# Antibody replacements at a DUF2442 protein interface

Target, a DUF2442 domain-containing protein from Cylindrospermopsis: MIRVFTVVAESDFHLILRFSNDEKRRFDMRPYLDMTVFQPLKNPGFFGLASVNYGTVVWPGEIDIAPETLYELSVRLPG

Starting antibody Fv: VH: EVQLVQSGAEVKKPGESLKISCKGSGYSLIDSLIGWVRQMPGKGLEWMGIILIEEGVSRYSPSFQGQVTISADKSITTAYLQWSSLKASDTAMYYCARYDEDGGVDYWGQGTLVTVSS VL: DIVMTQTPLSSPVTLGQPASISCRSSQSLSLNEDYTYLSWLQQRPGQPPRLLIYDASNRASGVPDRFSGSGAGTDFTLKISRVEAEDVGVYYCMQSYSPSFTFGGGTKVEIK

The site comprised target residues Ala9 to Phe13, Arg30, Leu33, Asp34, the largely helical stretch from Lys42 to Leu49, and a loop at Pro60 and Gly61. Below, antibody residues are marked VH or VL, and unmarked residues belong to the target. Numbering is sequential along each chain.

All structures and binding outcomes were computed from models, not measured. Each design was made from, and compared with, the best one so far, called the reference.

## CDR-H3 beside Asn43

VH G103A replaced a glycine that only grazed Asn43. Predicted affinity increased, and this design became the reference. The alanine made no lasting target contact, but VH Glu101 now rested against Asn43 and hydrogen-bonded to it through its side chain, replacing backbone bonds from VH Asp100 and VH Glu101. The added methyl group may have acted indirectly, by restricting the shape of the loop.

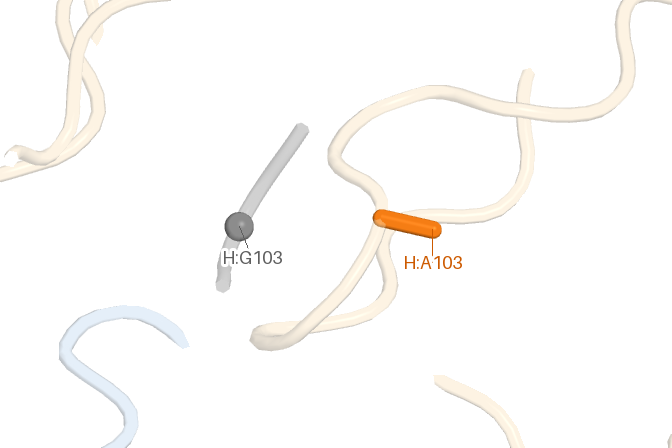
VH G103A, with the old binder laid onto the new pose: old side chains are gray, new ones orange and target residues blue, though none is near enough to draw here. Only one of the repeated predictions is pictured each time, with dashes for its possible hydrogen bonds; the description keeps to bonds found in a majority of the models.

## The VL loops and the surface around Gly45

VL L31H and VL S98R were made together. In CDR-L1 the leucine had lain against Phe13 and Arg30, and in CDR-L3 the serine had touched Ser11. The design was far inferior by the score. No reliable pose emerged, so new contacts could not be read. Lost hydrophobic packing or crowding by arginine were both plausible causes.

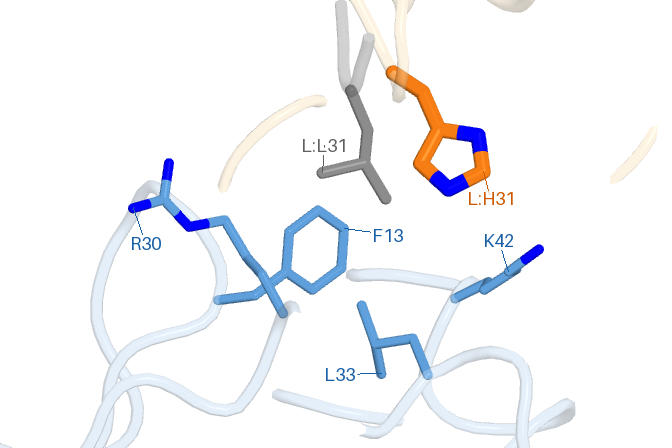
VL L31H laid onto the earlier pose, with Phe13, Arg30, Leu33 and Lys42.

VH I50Q in CDR-H2 was paired with VH Y99T in CDR-H3. The isoleucine had brushed Gly45 and Leu49, and the tyrosine Asn43, Pro44 and Gly45. The modelled interface deteriorated. The glutamine met Gly45 and hydrogen-bonded to its backbone, while the threonine and the VH Asp100 backbone bonded to Asn43. However, VH Glu101 lost its hold on Asn43, and VL Asp34 came near the target's own Asp34. The new bonds may not have repaid that repulsion and the cost of burying polar groups.

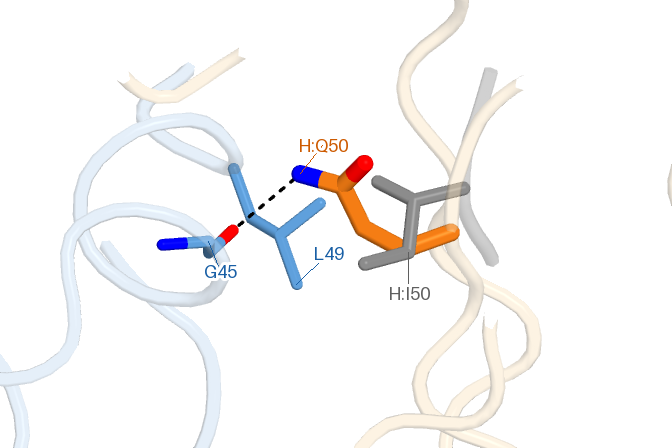
VH I50Q with Gly45 and Leu49.

VL S98N enlarged the serine that touched Ser11. The replacement was predicted to be tolerated, without advantage, so the reference stayed. Asparagine kept the contact, and VL Gln27 gained a hydrogen bond to Asp12. There seemed to be room for a modestly larger polar group.

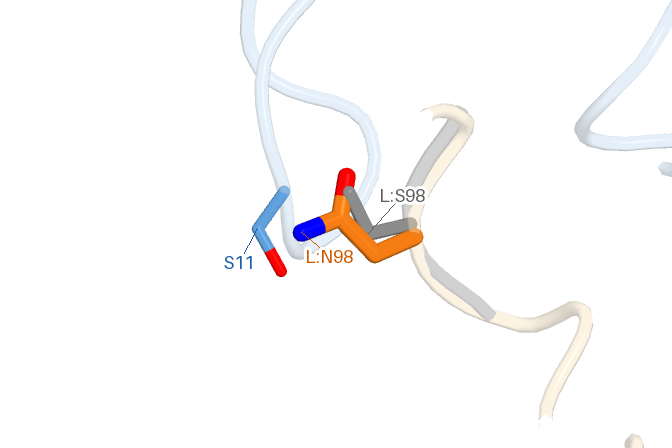
VL S98N with Ser11.

VH I50Y and VL S98G changed the isoleucine near Gly45 and Leu49 and the serine against Ser11. Predicted affinity decreased sharply, and the complex could not be modelled with confidence. Tyrosine might have crowded the helix, or glycine loosened CDR-L3, but neither effect was isolated.

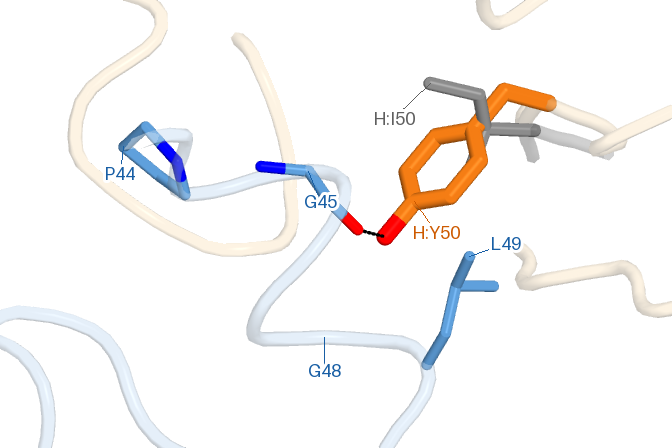
VH I50Y with Pro44, Gly45, Gly48 and Leu49.

VL F101Y added a hydroxyl to the CDR-L3 ring that covered Gly45. This design was inferior by the score. The ring's packing gave way to a hydrogen bond with the Gly45 backbone, VH Ile50 settled against Gly45, and VH Glu101 lost its bond to Asn43. Glycine leaves a flat patch of backbone exposed, which apparently suited a plain ring better.

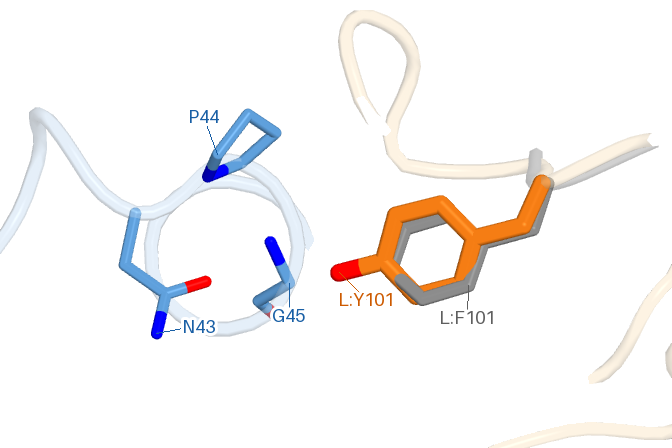
VL F101Y with Asn43, Pro44 and Gly45.

VH Y99R put a positive charge in place of the tyrosine that skimmed Asn43, Pro44 and Gly45. It was predicted to be strongly damaging. Arginine found no stable partner on the target, and the VH Glu101 bond to Asn43 disappeared. A long cation may have been hard to accommodate near this stretch, which includes Lys42.

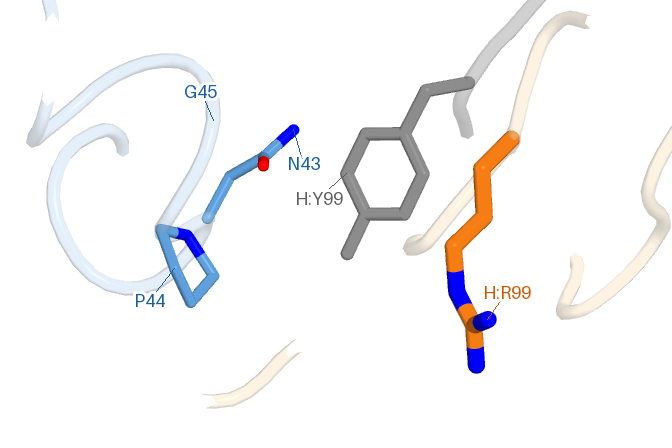
VH Y99R with Asn43, Pro44 and Gly45.

## CDR-H2 and CDR-L3

VH L52I exchanged the CDR-H2 leucine resting on Pro60 for its isomer. The design was far inferior by the score and gave no trustworthy pose. Isoleucine branches closer to the backbone, so shape was a likelier cause than hydrophobicity.

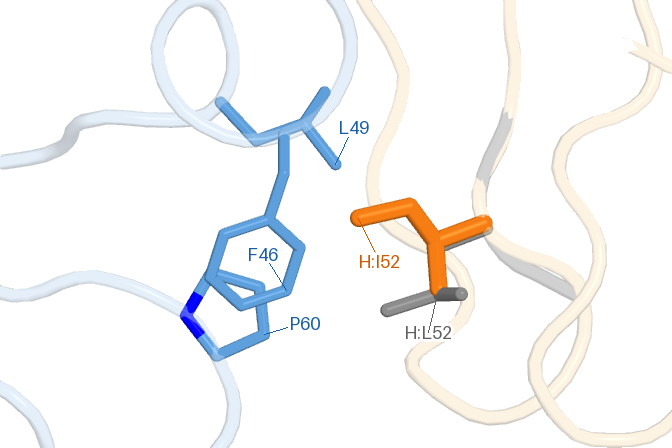
VH L52I laid onto the earlier pose, with Phe46, Leu49 and Pro60.

VL S96W replaced a CDR-L3 serine that just reached Pro44. Predicted affinity decreased. Tryptophan lay against both Asn43 and Pro44, but VH Glu101 no longer hydrogen-bonded to Asn43. The bulky ring may have disturbed its neighbours more than its extra contact was worth.

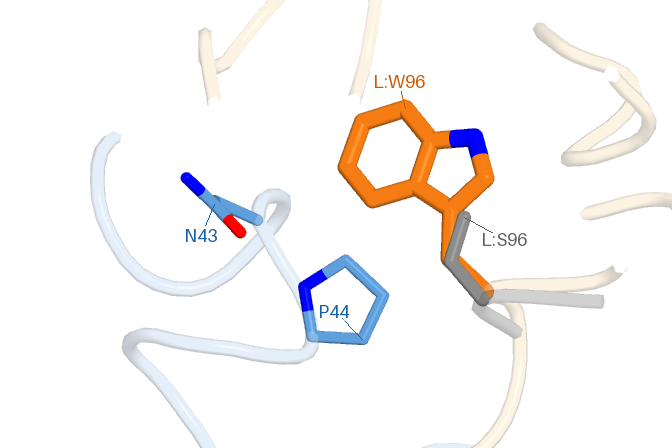
VL S96W with Asn43 and Pro44.

VH R59G removed a CDR-H2 arginine that hydrogen-bonded to the backbones of Ala9 and Gly48 and lay along Gly48. The modelled interface deteriorated greatly. Glycine managed only a faint contact with Leu49, and the VH Glu101 bond to Asn43 was lost too. The arginine had probably anchored the antibody by bridging carbonyl groups on a strand and a helix.

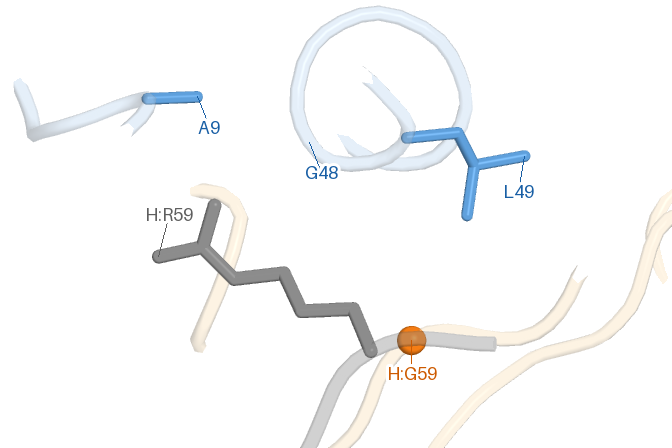
VH R59G with Ala9, Gly48 and Leu49.

VL F101Q swapped the ring over Gly45 for a flexible amide. The replacement was predicted to be damaging. Glutamine made no persistent target contact, and VH Glu101 again lost its bond to Asn43. Together with the tyrosine result, this suggested a need for nonpolar cover over Gly45.

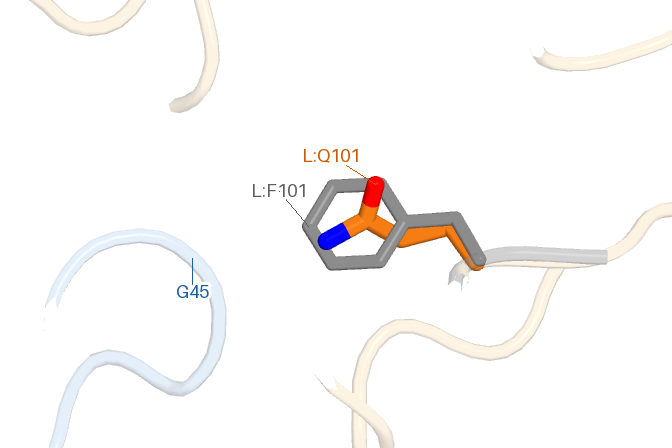
VL F101Q with Gly45.

VH I30Q and VH L52D changed a CDR-H1 isoleucine without steady target contact and the leucine on Pro60. Predicted affinity decreased steeply. The glutamine stayed unengaged, the aspartate only grazed Phe46, Leu49 and Pro60, and the VH Glu101 bond to Asn43 was absent. A charge facing this hydrophobic patch was the likelier cause, although the replacements were not separated.

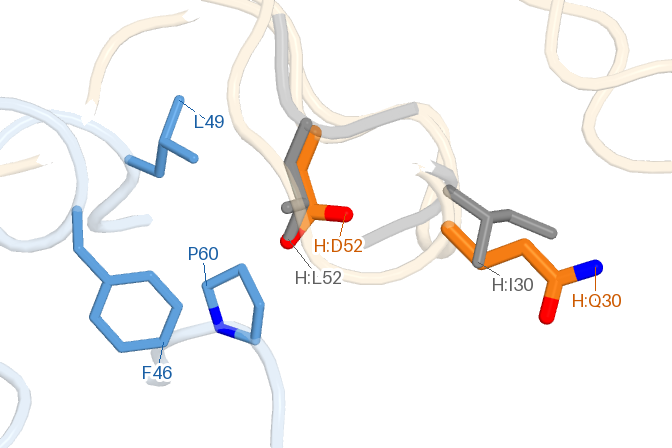
VH L52D and VH I30Q with Phe46, Leu49 and Pro60.

VL Y97H replaced a CDR-L3 tyrosine that hydrogen-bonded to Asp12 and leaned on Asp12 and Phe13. The modelled interface deteriorated. Histidine touched Ser11 and Asp12 but lacked both the hydrogen bond and the Phe13 contact, probably because its smaller ring could not reach as far.

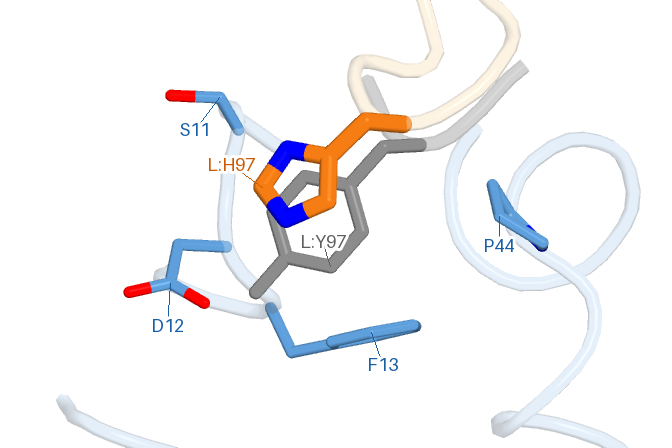
VL Y97H with Ser11, Asp12, Phe13 and Pro44.

## CDR-H3 and the interface rim

VH Y99E placed an acid where tyrosine had lightly touched Asn43, Pro44 and Gly45. Predicted affinity was essentially unchanged, and the reference was kept. The new glutamate hydrogen-bonded to Asn43 while VH Glu101 ceased to, so one bond may have offset the other. Arginine at this position had offered no such compensation.

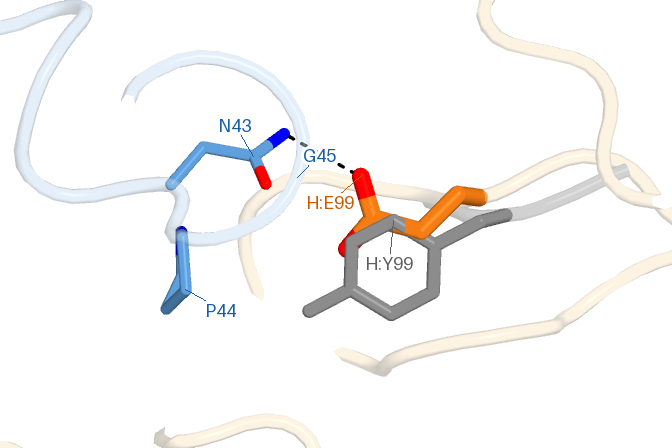
VH Y99E with Asn43, Pro44 and Gly45.

VH D102S and VL S100D removed an acid from CDR-H3 and added one to CDR-L3. Neither old residue had been in steady contact with the target. The design was superior by the score and became the reference, retaining VH G103A. The new residues made no steady target contact either, so contacts did not explain the gain. Altered charge distribution or loop shape was possible, and neither replacement could be credited alone.

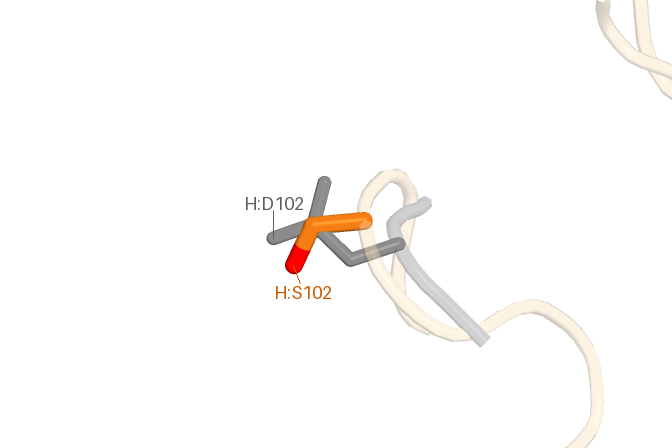
VH D102S, with no target residue near enough to draw.

## The Asp12 and Pro60 loops

VL Y97F took the hydroxyl from the tyrosine that bonded to Asp12 and contacted Asp12 and Phe13. Predicted affinity decreased. Phenylalanine stayed against Asp12 but lost the hydrogen bond and the Phe13 contact, while VH Val57 gained contact with Pro60. The hydroxyl had probably helped to position the ring as well as supplying a bond.

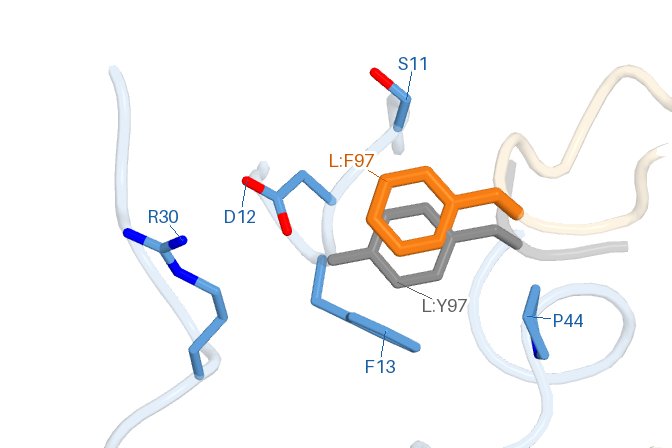
VL Y97F with Ser11, Asp12, Phe13, Arg30 and Pro44.

VH L52Y was combined with VL Y97F, changing the leucine on Pro60 and the tyrosine at Asp12 and Phe13. The pair was predicted to be severely damaging. VH Tyr52 spanned Phe46 and Pro60, VH Glu55 bonded to the Gly61 backbone, and VH Val57 met Pro60. Meanwhile VL Phe97 kept only its packing with Asp12, and VL Gln27 lost a hydrogen bond to Ser11. The VL losses appeared to outweigh the added VH contacts.

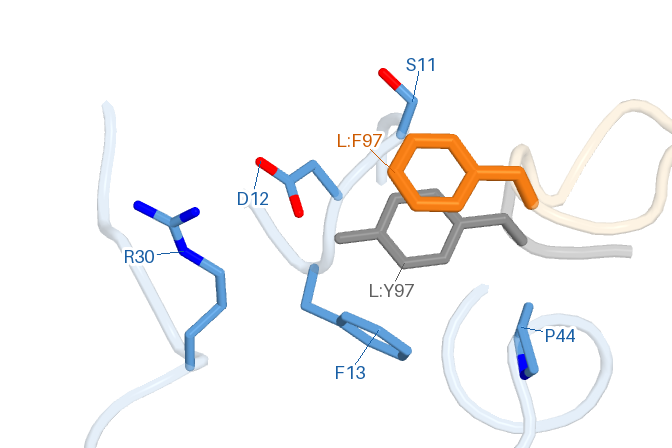
VL Y97F in the paired design, with Ser11, Asp12, Phe13, Arg30 and Pro44.

VH L52Y alone replaced the leucine on Pro60. The design was level with the reference by the score and was not carried forward. The tyrosine again covered Phe46 and Pro60, with the same added contacts from VH Glu55 and VH Val57. An aromatic ring seemed to fit without net benefit. The large loss in the pair thus appeared to depend on VL Y97F, although it exceeded what the single replacements suggested.

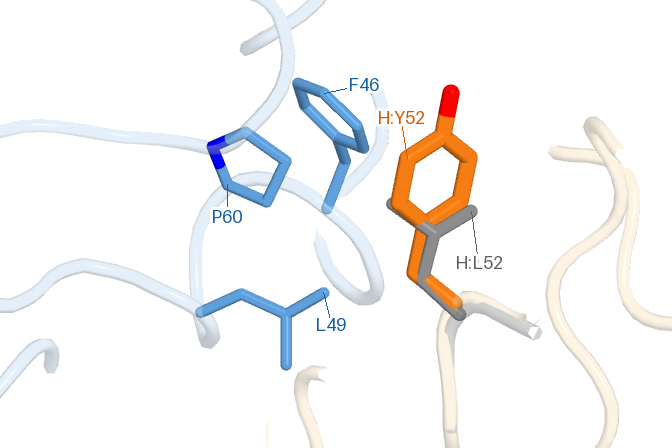
VH L52Y with Phe46, Leu49 and Pro60.

## The whole interface

The best design carried VH G103A, VH D102S and VL S100D. It was far superior to the start by the score, and its interface was modelled with confidence.

Final sequence: VH: EVQLVQSGAEVKKPGESLKISCKGSGYSLIDSLIGWVRQMPGKGLEWMGIILIEEGVSRYSPSFQGQVTISADKSITTAYLQWSSLKASDTAMYYCARYDESAGVDYWGQGTLVTVSS VL: DIVMTQTPLSSPVTLGQPASISCRSSQSLSLNEDYTYLSWLQQRPGQPPRLLIYDASNRASGVPDRFSGSGAGTDFTLKISRVEAEDVGVYYCMQSYSPDFTFGGGTKVEIK

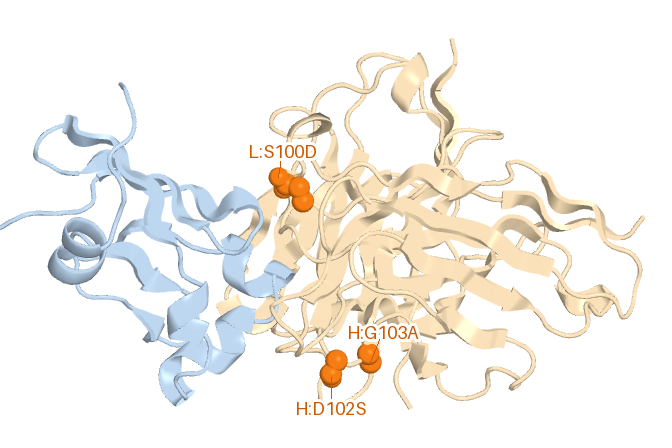
The final complex, with the target pale blue, the antibody pale orange and side chains that differ from the start as orange spheres.

The predictions favored keeping the main contacts: arginine at VH 59 for the backbones of Ala9 and Gly48, tyrosine at VL 97 for Asp12 and Phe13, and phenylalanine at VL 101 over Gly45. At VH 52, the Pro60 patch accepted leucine or tyrosine. VL Leu31 probably supplied useful hydrophobic packing near Phe13, though it was changed only in a pair. VH Leu33, VL Tyr37 and VL Pro99 also lined the interface but were never varied. Serine or asparagine served at VL 98, and tyrosine or glutamate at VH 99.

The models disfavored isoleucine at VH 52, arginine at VH 99, tryptophan at VL 96 and more polar side chains at VL 101. Paired designs also cast doubt on an acid at VH 52 and on glutamine or tyrosine at VH 50. Extra contacts did not reliably raise predicted affinity. The replacements predicted to be advantageous were small ones in CDR-H3 and CDR-L3, at positions that had little or no contact with the target.